# Recognizing a Mixed Hydrophobic and Charged Surface on S100-A6

A surface that mixes hydrocarbon with charge sets a binder two tasks: to cover nonpolar side chains closely enough to exclude water, and to leave the charged groups beside them either solvated or paired. The site studied here, on the amphibian calcium-binding protein S100-A6, was of this kind. Its helices presented valine, leucine, methionine and cysteine alongside several acidic residues.

Target sequence: MSVQNLESALNFIRQKFYSYSGTDGDKSTLSANELGALARKEFPSLCRDPKSEEVLKSVLMDMDMDGDKKLNYKEFVLFLVCLSIVMDEGH

Starting nanobody sequence: EVQLLESGGGLVQPGGSLRLSCAASGFLILTSEMYWVRQAPGKGPEWVSTIIVPLGITYYADSVKGRFTISRDNSKNTLYLQMNSLRAEDTAVYYCAKESLFPGPGSRVYRGQGTLVTVSS

This is the structural model for those sequences.
């Protein structure tokens, strides 16, 4: 994958969101299953990082507790911010 | 199971300081909006301060600006409220609360049992 600058990285993130968000019929949101699938595929080291795995589990639990809440794109980006923070803490 | 356990309350003289803690379990504060609410005897709840944890953005009620500081330690999953220059009107039960950053129709606010702060001579 050829990401050469921040703009192309953001476009790549957006494209990834929509590649997963349509599998349950609603193309504008991610279900918990789609988020889980996205996280496991796109963050292959996630299972080796307990803090990143905790972030994913916490968000999935909140979505389930909120009546099977689905994430719009903005909420997905906020999830990525949370992941980025814990990944940087392991730096 | 979401649990919030406040501590650090007590009796303090006017002008004094206290630091409240809120130990969270069953969820990460990093993925949450965390806040303090207080309830004085015979009054309704009053919002005190909020932190959007992943962004570090803080908000304060006018009544506490410049005197109180909300903070957290993500590694301890703990929220704090530093209270300085305490006044008699700060006397209340202080509650720590959690709200999802990903709210939906079934969203709810989770609140602890509270810790009592008494500001008196």
């Amino acid at each position: 994958m050829s990401v050469q600058n921040l703009e192309s990285a953001l476009n790549f993130i957006r494209q990834k969101f929509y590649s997963y968000s349509g599998t349950d019929g609603d193309k504008s949101t991610l279900s918990a299953n789609e988020l889980g699938a996205l996280a496991r595929k796109e963050f292959p080291s996630l299972c080796r990082d307990p803090k990143s795995e905790e972030v994913l589990k916490s968000v999935l639990m909140d979505m389930d507790m909120d009546g099977d809440k689905k994430l719009n794109y903005k909420e997905f980006v906020l999830f990525l911010v949370c992941l980025s923070i814990v990944m940087d803490e392991g730096h | 199971e979401v649990q919030l356990l406040e501590s650090g309350g007590g009796l303090v003289q006017p002008g004094g300081s206290l630091r409240l803690s809120c130990a969270a379990s069953g969820f990460l504060i990093l993925t949450s909006e965390m806040y303090w609410v207080r309830q004085a005897p015979g009054k309704g709840p009053e919002w005190v301060s909020t932190i959007i944890v992943p962004l570090g953005i803080t908000y304060y009620a006018d009544s506490v600006k410049g005197r109180f500081t909300i903070s957290r330690d993500n590694s301890k999953n703990t929220l704090y409220l530093q209270m300085n220059s305490l006044r008699a009107e700060d006397t209340a039960v202080y509650y720590c609360a959690k709200e999802s950053l990903f709210p939906g129709p079934g969203s709810r606010v989770y609140r602890g049992q509270g810790t009592l702060v008494t500001v008196s001579s």

All structures and binding outcomes were predictions from modeled complexes, and none was measured. Numbering is sequential along each chain and follows no antibody scheme.

In the starting model, binder Leu28, Leu30 and Thr31 of CDR1, together with Pro54 of CDR2, lay against the target's helices. CDR3 supplied nonpolar contacts through Leu101, Phe102 and Tyr110, and polar ones through Lys98, Ser107 and the backbone of Pro103. Each variant was made from the baseline, the best design up to that point, and compared with it. All edits were to the binder.

## The CDR3 tip

All told, the variant combining Gly26 to Leu, Phe102 to Asn and Gly104 to Asp was predicted to bind far more weakly. Phe102 had rested against target Val59, Leu71, Glu75 and Leu78, whereas the two glycines had only grazed the surface. The variant could not be placed reliably, so its contacts were unknown. Exchanging a large ring for a small amide was a plausible cause, although no edit was isolated.

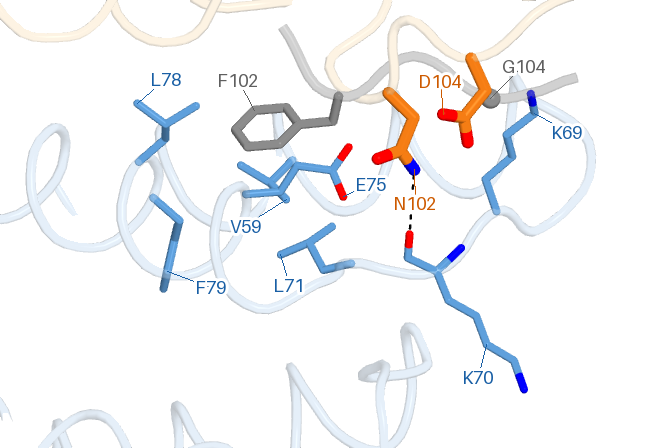
Phe102 to Asn and Gly104 to Asp near target Val59, Lys69, Leu71 and Leu78, with old side chains gray, new ones orange and target residues blue. These views use one predicted model apiece and draw its polar contacts as dashes; a bond that most other predictions lack is treated as absent in the text.

With Met34 to Leu and Gly104 to Ser, predicted affinity stayed about where it was. Position 34 in CDR1 made no lasting contact in either form. Ser104 brushed target Lys69, while the backbone hydrogen bond from binder Pro103 to that lysine disappeared, suggesting that the bond was dispensable. The starting design remained the baseline.

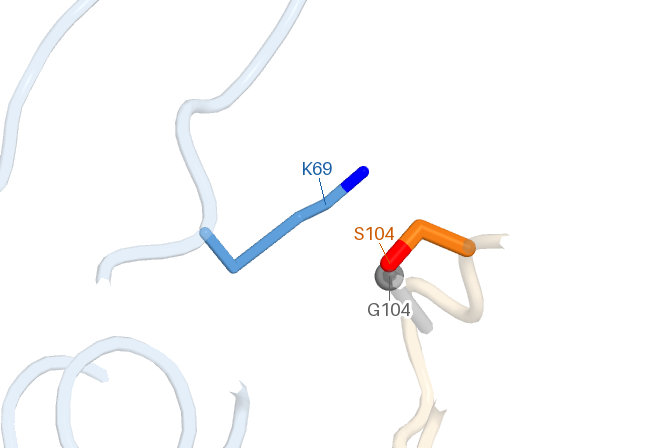
Gly104 to Ser beside target Lys69.

Per the model, Phe102 to Arg with Arg108 to Gln probably impaired recognition severely. No dependable binding geometry emerged. Since Arg108 had made no steady contact, suspicion fell on position 102, where a charged guanidinium would poorly replace a ring among valine and leucines.

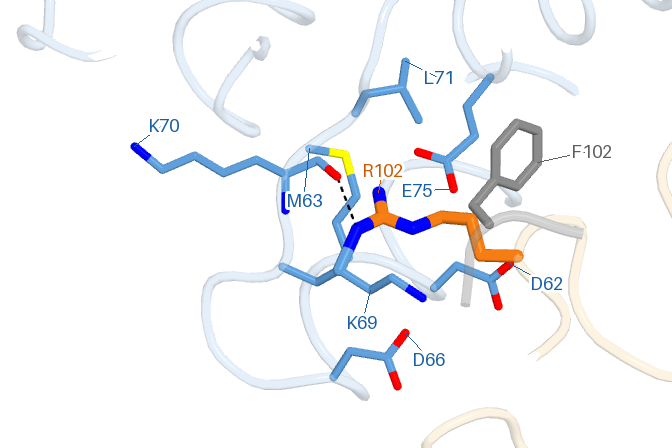
Phe102 to Arg with target Asp62, Met63, Leu71 and Glu75.

## CDR1 and the target's helices

Gly26 to Ala with Leu30 to Asp was a large step backward in predicted binding. Leu30 had covered target Cys82 and Ile85, while Gly26 had scarcely reached target Met61. The variant's position was uncertain, but the cost of desolvating a carboxylate against that nonpolar patch offered a likely explanation.

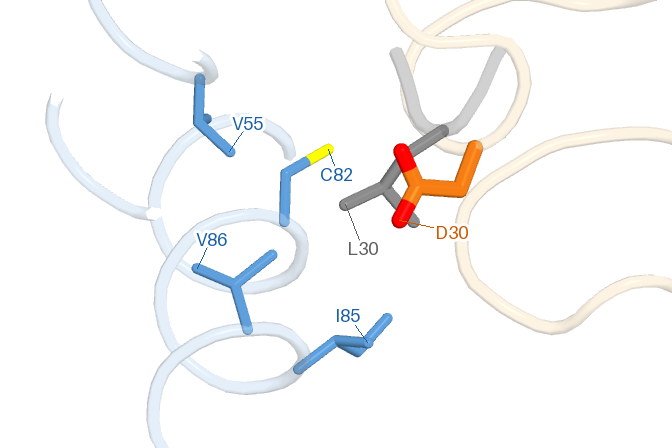
Leu30 to Asp, superimposed on the baseline pose, near target Val55, Cys82, Ile85 and Val86.

For the variant carrying Leu28 to Lys, Phe102 to Lys and Tyr110 to Met, computed binding was far weaker than that of the baseline. Leu28 had lain along target Glu54, Val55 and Ser58, and Tyr110 against target Met65. With the Phe102 ring also removed, three contact points changed at once, and no credible complex remained to apportion the loss.

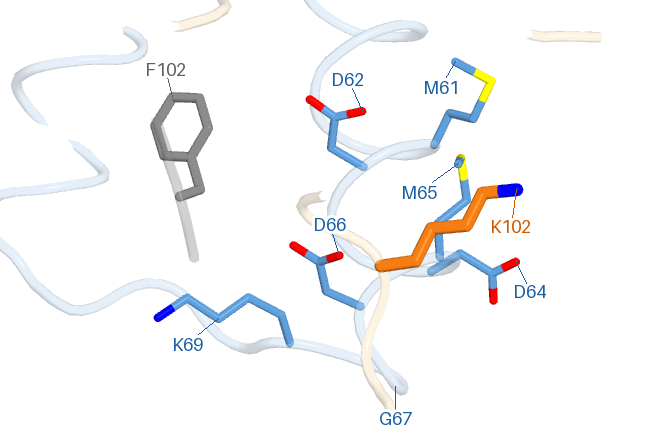
Phe102 to Lys, overlaid on the baseline pose, with target Asp62, Met65, Asp66 and Lys69.

What Leu28 to Thr and Pro103 to Gly produced was weaker predicted binding. The model gave no trustworthy arrangement. The shorter threonine may have covered target Val55 less well, and glycine may have altered the loop where Pro103 had bonded to target Lys69, but the effects could not be separated.

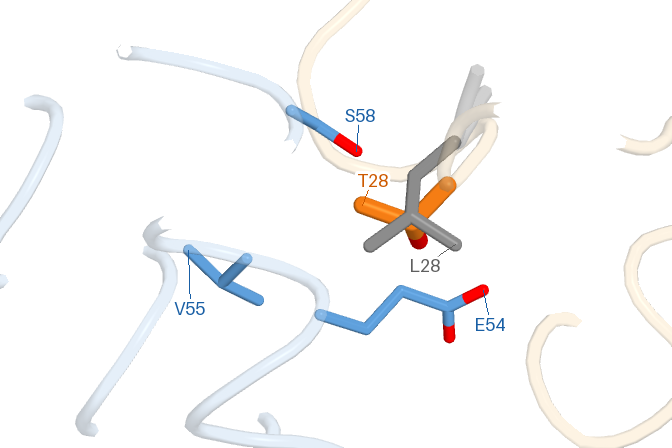
Leu28 to Thr beside target Glu54, Val55 and Ser58.

## The CDR3 backbone and the rim of the interface

The variant with Ile57 to Thr, Glu99 to Arg and Pro103 to Gly was predicted to bind more strongly, and all three edits were carried forward. Neither position 57 in CDR2 nor position 99 in CDR3 held a steady contact before or after. Gly103 gave up the hydrogen bond to target Lys69, and binder Phe102 exchanged its contact with target Glu75 for one with Cys82.

A freer backbone may have let the ring settle into more nonpolar surroundings, and Arg99 may have suited the acidic surface from a distance. Glycine could not take sole credit, particularly as it had also appeared in the preceding, weaker variant.

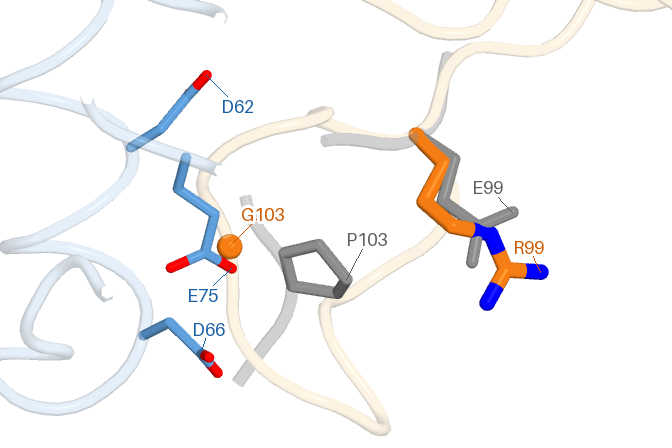
Pro103 to Gly and Glu99 to Arg with target Asp62, Asp66 and Glu75.

With Leu30 to Tyr, Ser100 to Asn and Ser107 to Gln, predicted affinity fell sharply. In the new baseline, Ser100 donated or accepted a hydrogen bond at target Asp62, and Ser107 only skimmed Asp66. All three replacements were larger, and the variant found no well-defined placement. Crowding at Asp62, or at the patch under binder Leu30, was a reasonable inference.

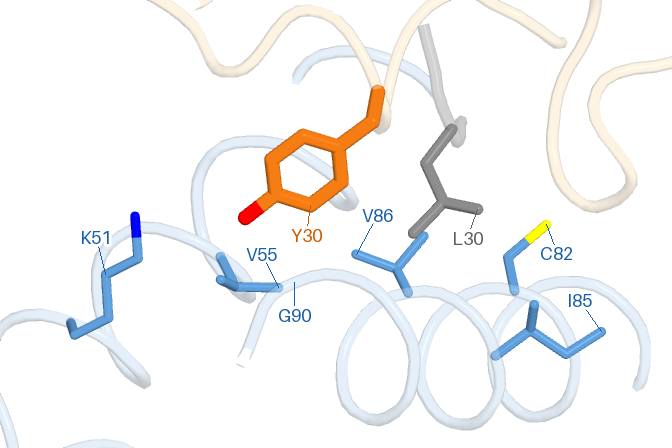
Leu30 to Tyr near target Val55, Cys82, Ile85 and Val86.

Per the model, Ser32 to Asn with Arg108 to Pro probably enhanced recognition, and both edits entered the baseline. Position 32 in CDR1 remained without steady contact, but Pro108 met target Met65, which the arginine had not engaged. Proline could have offered the methionine a nonpolar face while stiffening CDR3, though it was not tested alone.

The gain came despite losses elsewhere. Binder Lys98 no longer formed its salt bridge with target Asp62, and target Ser58 lost both its hydrogen bond to binder Thr31 and its contact with binder Leu28.

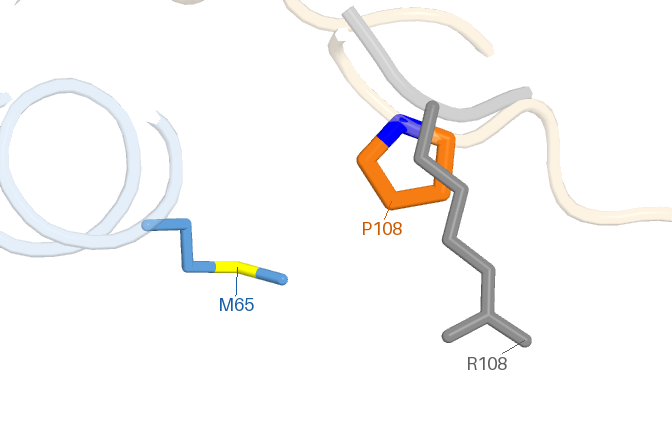
Arg108 to Pro beside target Met65.

Gly103 to Pro with Pro108 to Arg, which restored two starting residues, was a large step backward in predicted binding. Pro103 formed a main-chain hydrogen bond with target Met63 and touched Leu71 and Glu75, and binder Thr31 regained its bond to target Ser58. However, binder residues 108, 102 and 55 lost contact with target Met65, Leu71 and Leu78, respectively. The added hydrogen bonds apparently did not compensate for the disturbed nonpolar packing.

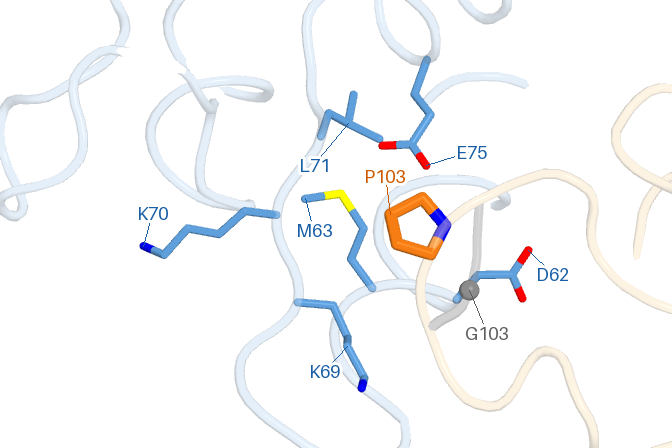
Gly103 to Pro with target Met63, Lys69, Leu71 and Glu75.

## Contacts across the three loops

Modeled binding of the variant with Leu28 to Lys and Pro105 to Met was far weaker than that of the baseline. Leu28 had contacted target Glu54 and Val55, while Pro105 had just reached Asp66. No reliable complex was obtained. Any attraction between lysine and Glu54 seemed insufficient to offset losing the leucine, the proline's restraint on CDR3, or both.

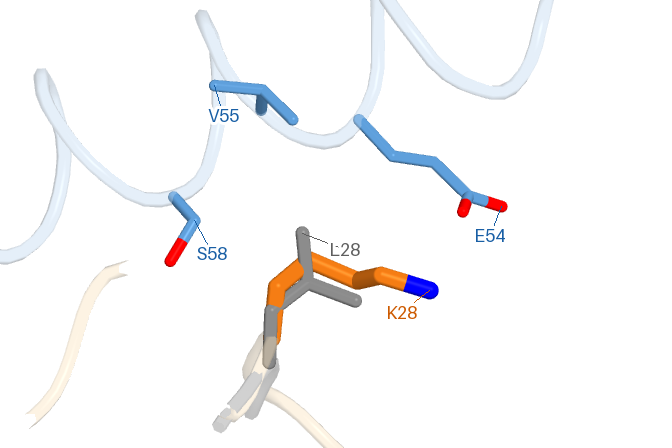
Leu28 to Lys beside target Glu54, Val55 and Ser58.

Together, Leu30 to Lys, Phe102 to Ile and Gly104 to Phe produced much weaker predicted binding. In the baseline, Phe102 nestled among target Val59, Leu71, Leu78, Phe79 and Cys82, and the backbone of binder Gly104 bonded to target Asp66. The new geometry was unresolved. A charge against target Ile85, a smaller side chain at 102 and added bulk at 104 could each have contributed.

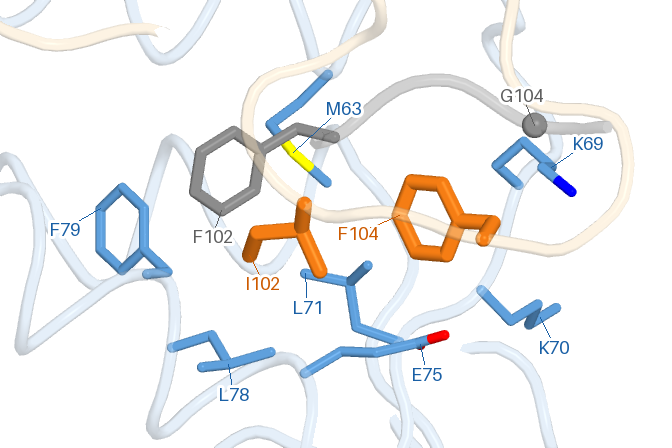
Phe102 to Ile and Gly104 to Phe near target Met63, Leu71, Leu78 and Phe79.

All told, the variant with Thr31 to Phe and Leu55 to Met was expected to bind far more weakly. Thr31 had sat against target Cys82, and Leu55 of CDR2 against target Leu78. Both replacements were nonpolar, yet the binder could not be positioned with confidence, which suggested that shape mattered as well as hydrophobicity.

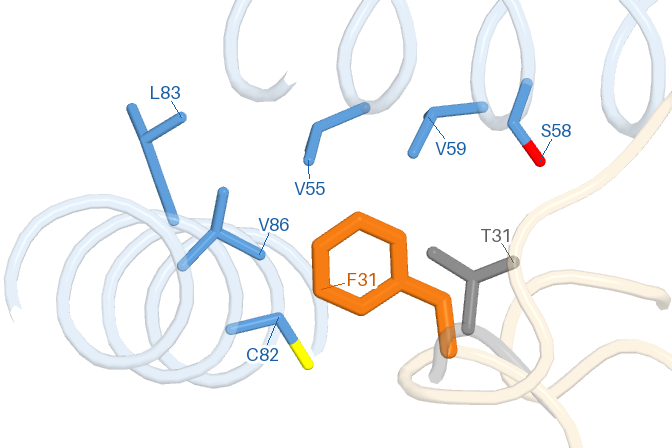
Thr31 to Phe among target Val55, Ser58, Val59 and Cys82.

With Ser100 to Lys, Gly103 to Asn and Ser107 to Tyr, computed affinity dropped steeply. These small residues had faced target Asp62 and Asp66, with Ser100 hydrogen-bonded to the former. Although lysine offered a complementary charge, no convincing fit resulted, perhaps because this stretch of CDR3 had little room for larger side chains.

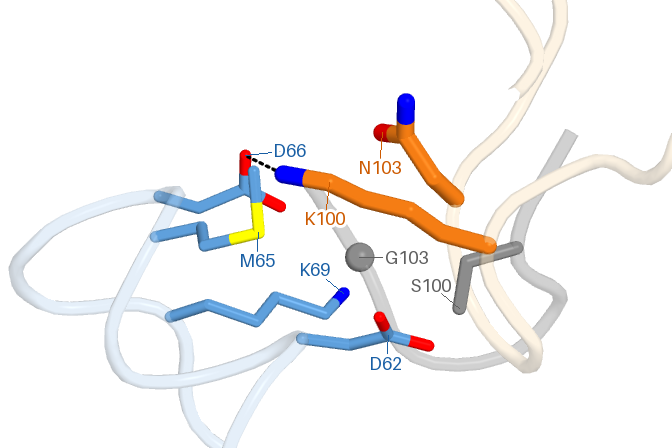
Ser100 to Lys and Gly103 to Asn with target Asp62, Met65, Asp66 and Lys69.

Per the model, Thr31 to Asp, Pro54 to Arg and Pro105 to Asn probably impaired recognition greatly. Thr31 and Pro54 had shared target Cys82, and Pro54 had also touched target Leu78. The variant's orientation was undetermined, but bringing two charges to this nonpolar patch was a likely liability.

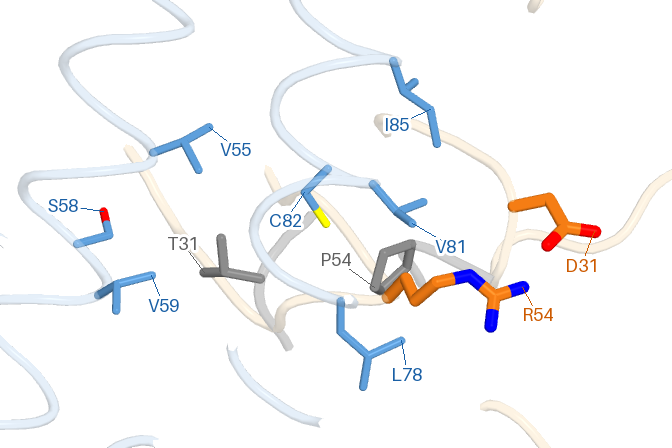
Pro54 to Arg and Thr31 to Asp near target Val59, Leu78, Val81 and Cys82.

In terms of predicted binding, Phe102 to Ser with Gly106 to Lys was a large step backward. Gly106 had made only glancing contact with target Asp66, whereas Phe102 had occupied the hydrophobic cluster around target Leu71 and Leu78. No secure placement emerged, consistent with serine being too small and polar to replace the ring.

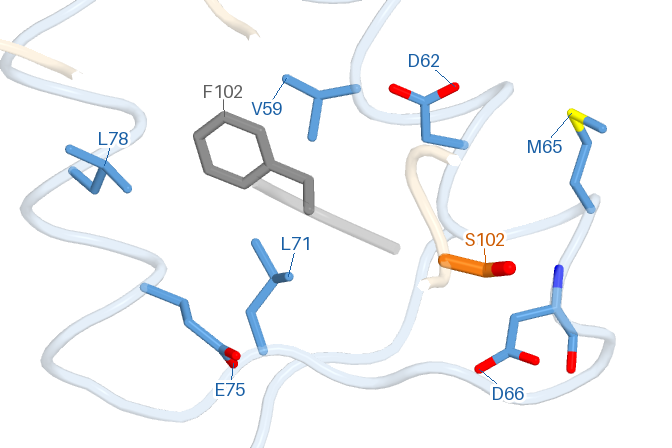
Phe102 to Ser, superimposed on the baseline pose, with target Val59, Leu71, Glu75 and Leu78.

## The interface as a whole

The best design carried Ser32 to Asn, Ile57 to Thr, Glu99 to Arg, Pro103 to Gly and Arg108 to Pro. It was predicted to bind far better than the starting nanobody, with moderate confidence in the modeled interface.

Final nanobody sequence: EVQLLESGGGLVQPGGSLRLSCAASGFLILTNEMYWVRQAPGKGPEWVSTIIVPLGTTYYADSVKGRFTISRDNSKNTLYLQMNSLRAEDTAVYYCAKRSLFGGPGSPVYRGQGTLVTVSS

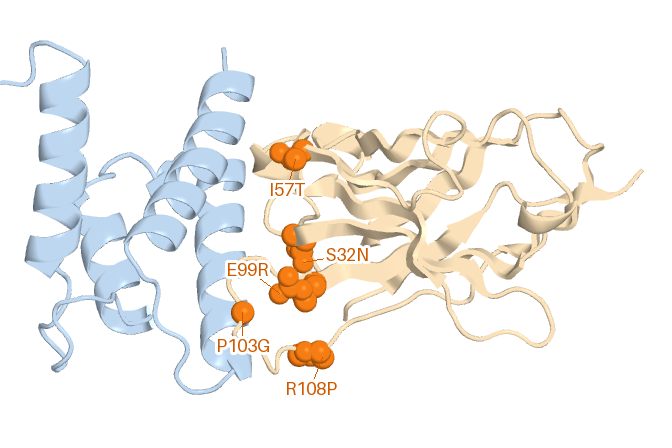
The final complex, with the target pale blue, the binder pale orange and side chains that differ from the start shown as orange spheres.

The predictions favored a binder that covered the target's nonpolar surface with closely fitted side chains. At the center was binder Phe102, amid target Val59, Leu71, Leu78, Phe79 and Cys82. Every variant that replaced it fared far worse, although always alongside other edits. Around it, the favored binder kept leucines at 28, 30, 55 and 101, with compact Thr31 and Pro54 against target Cys82.

Along the acidic edge, the predictions favored small CDR3 residues: Ser100 bonded to target Asp62, Gly104 bonded through its backbone to target Asp66, glycine at 103, and Pro108 against target Met65. They disfavored variants that put charges at binder positions 28, 30, 31, 54 or 102, added aromatic bulk at 30 or 31, enlarged Ser100 and Ser107, or gained hydrogen bonds at the expense of nonpolar packing.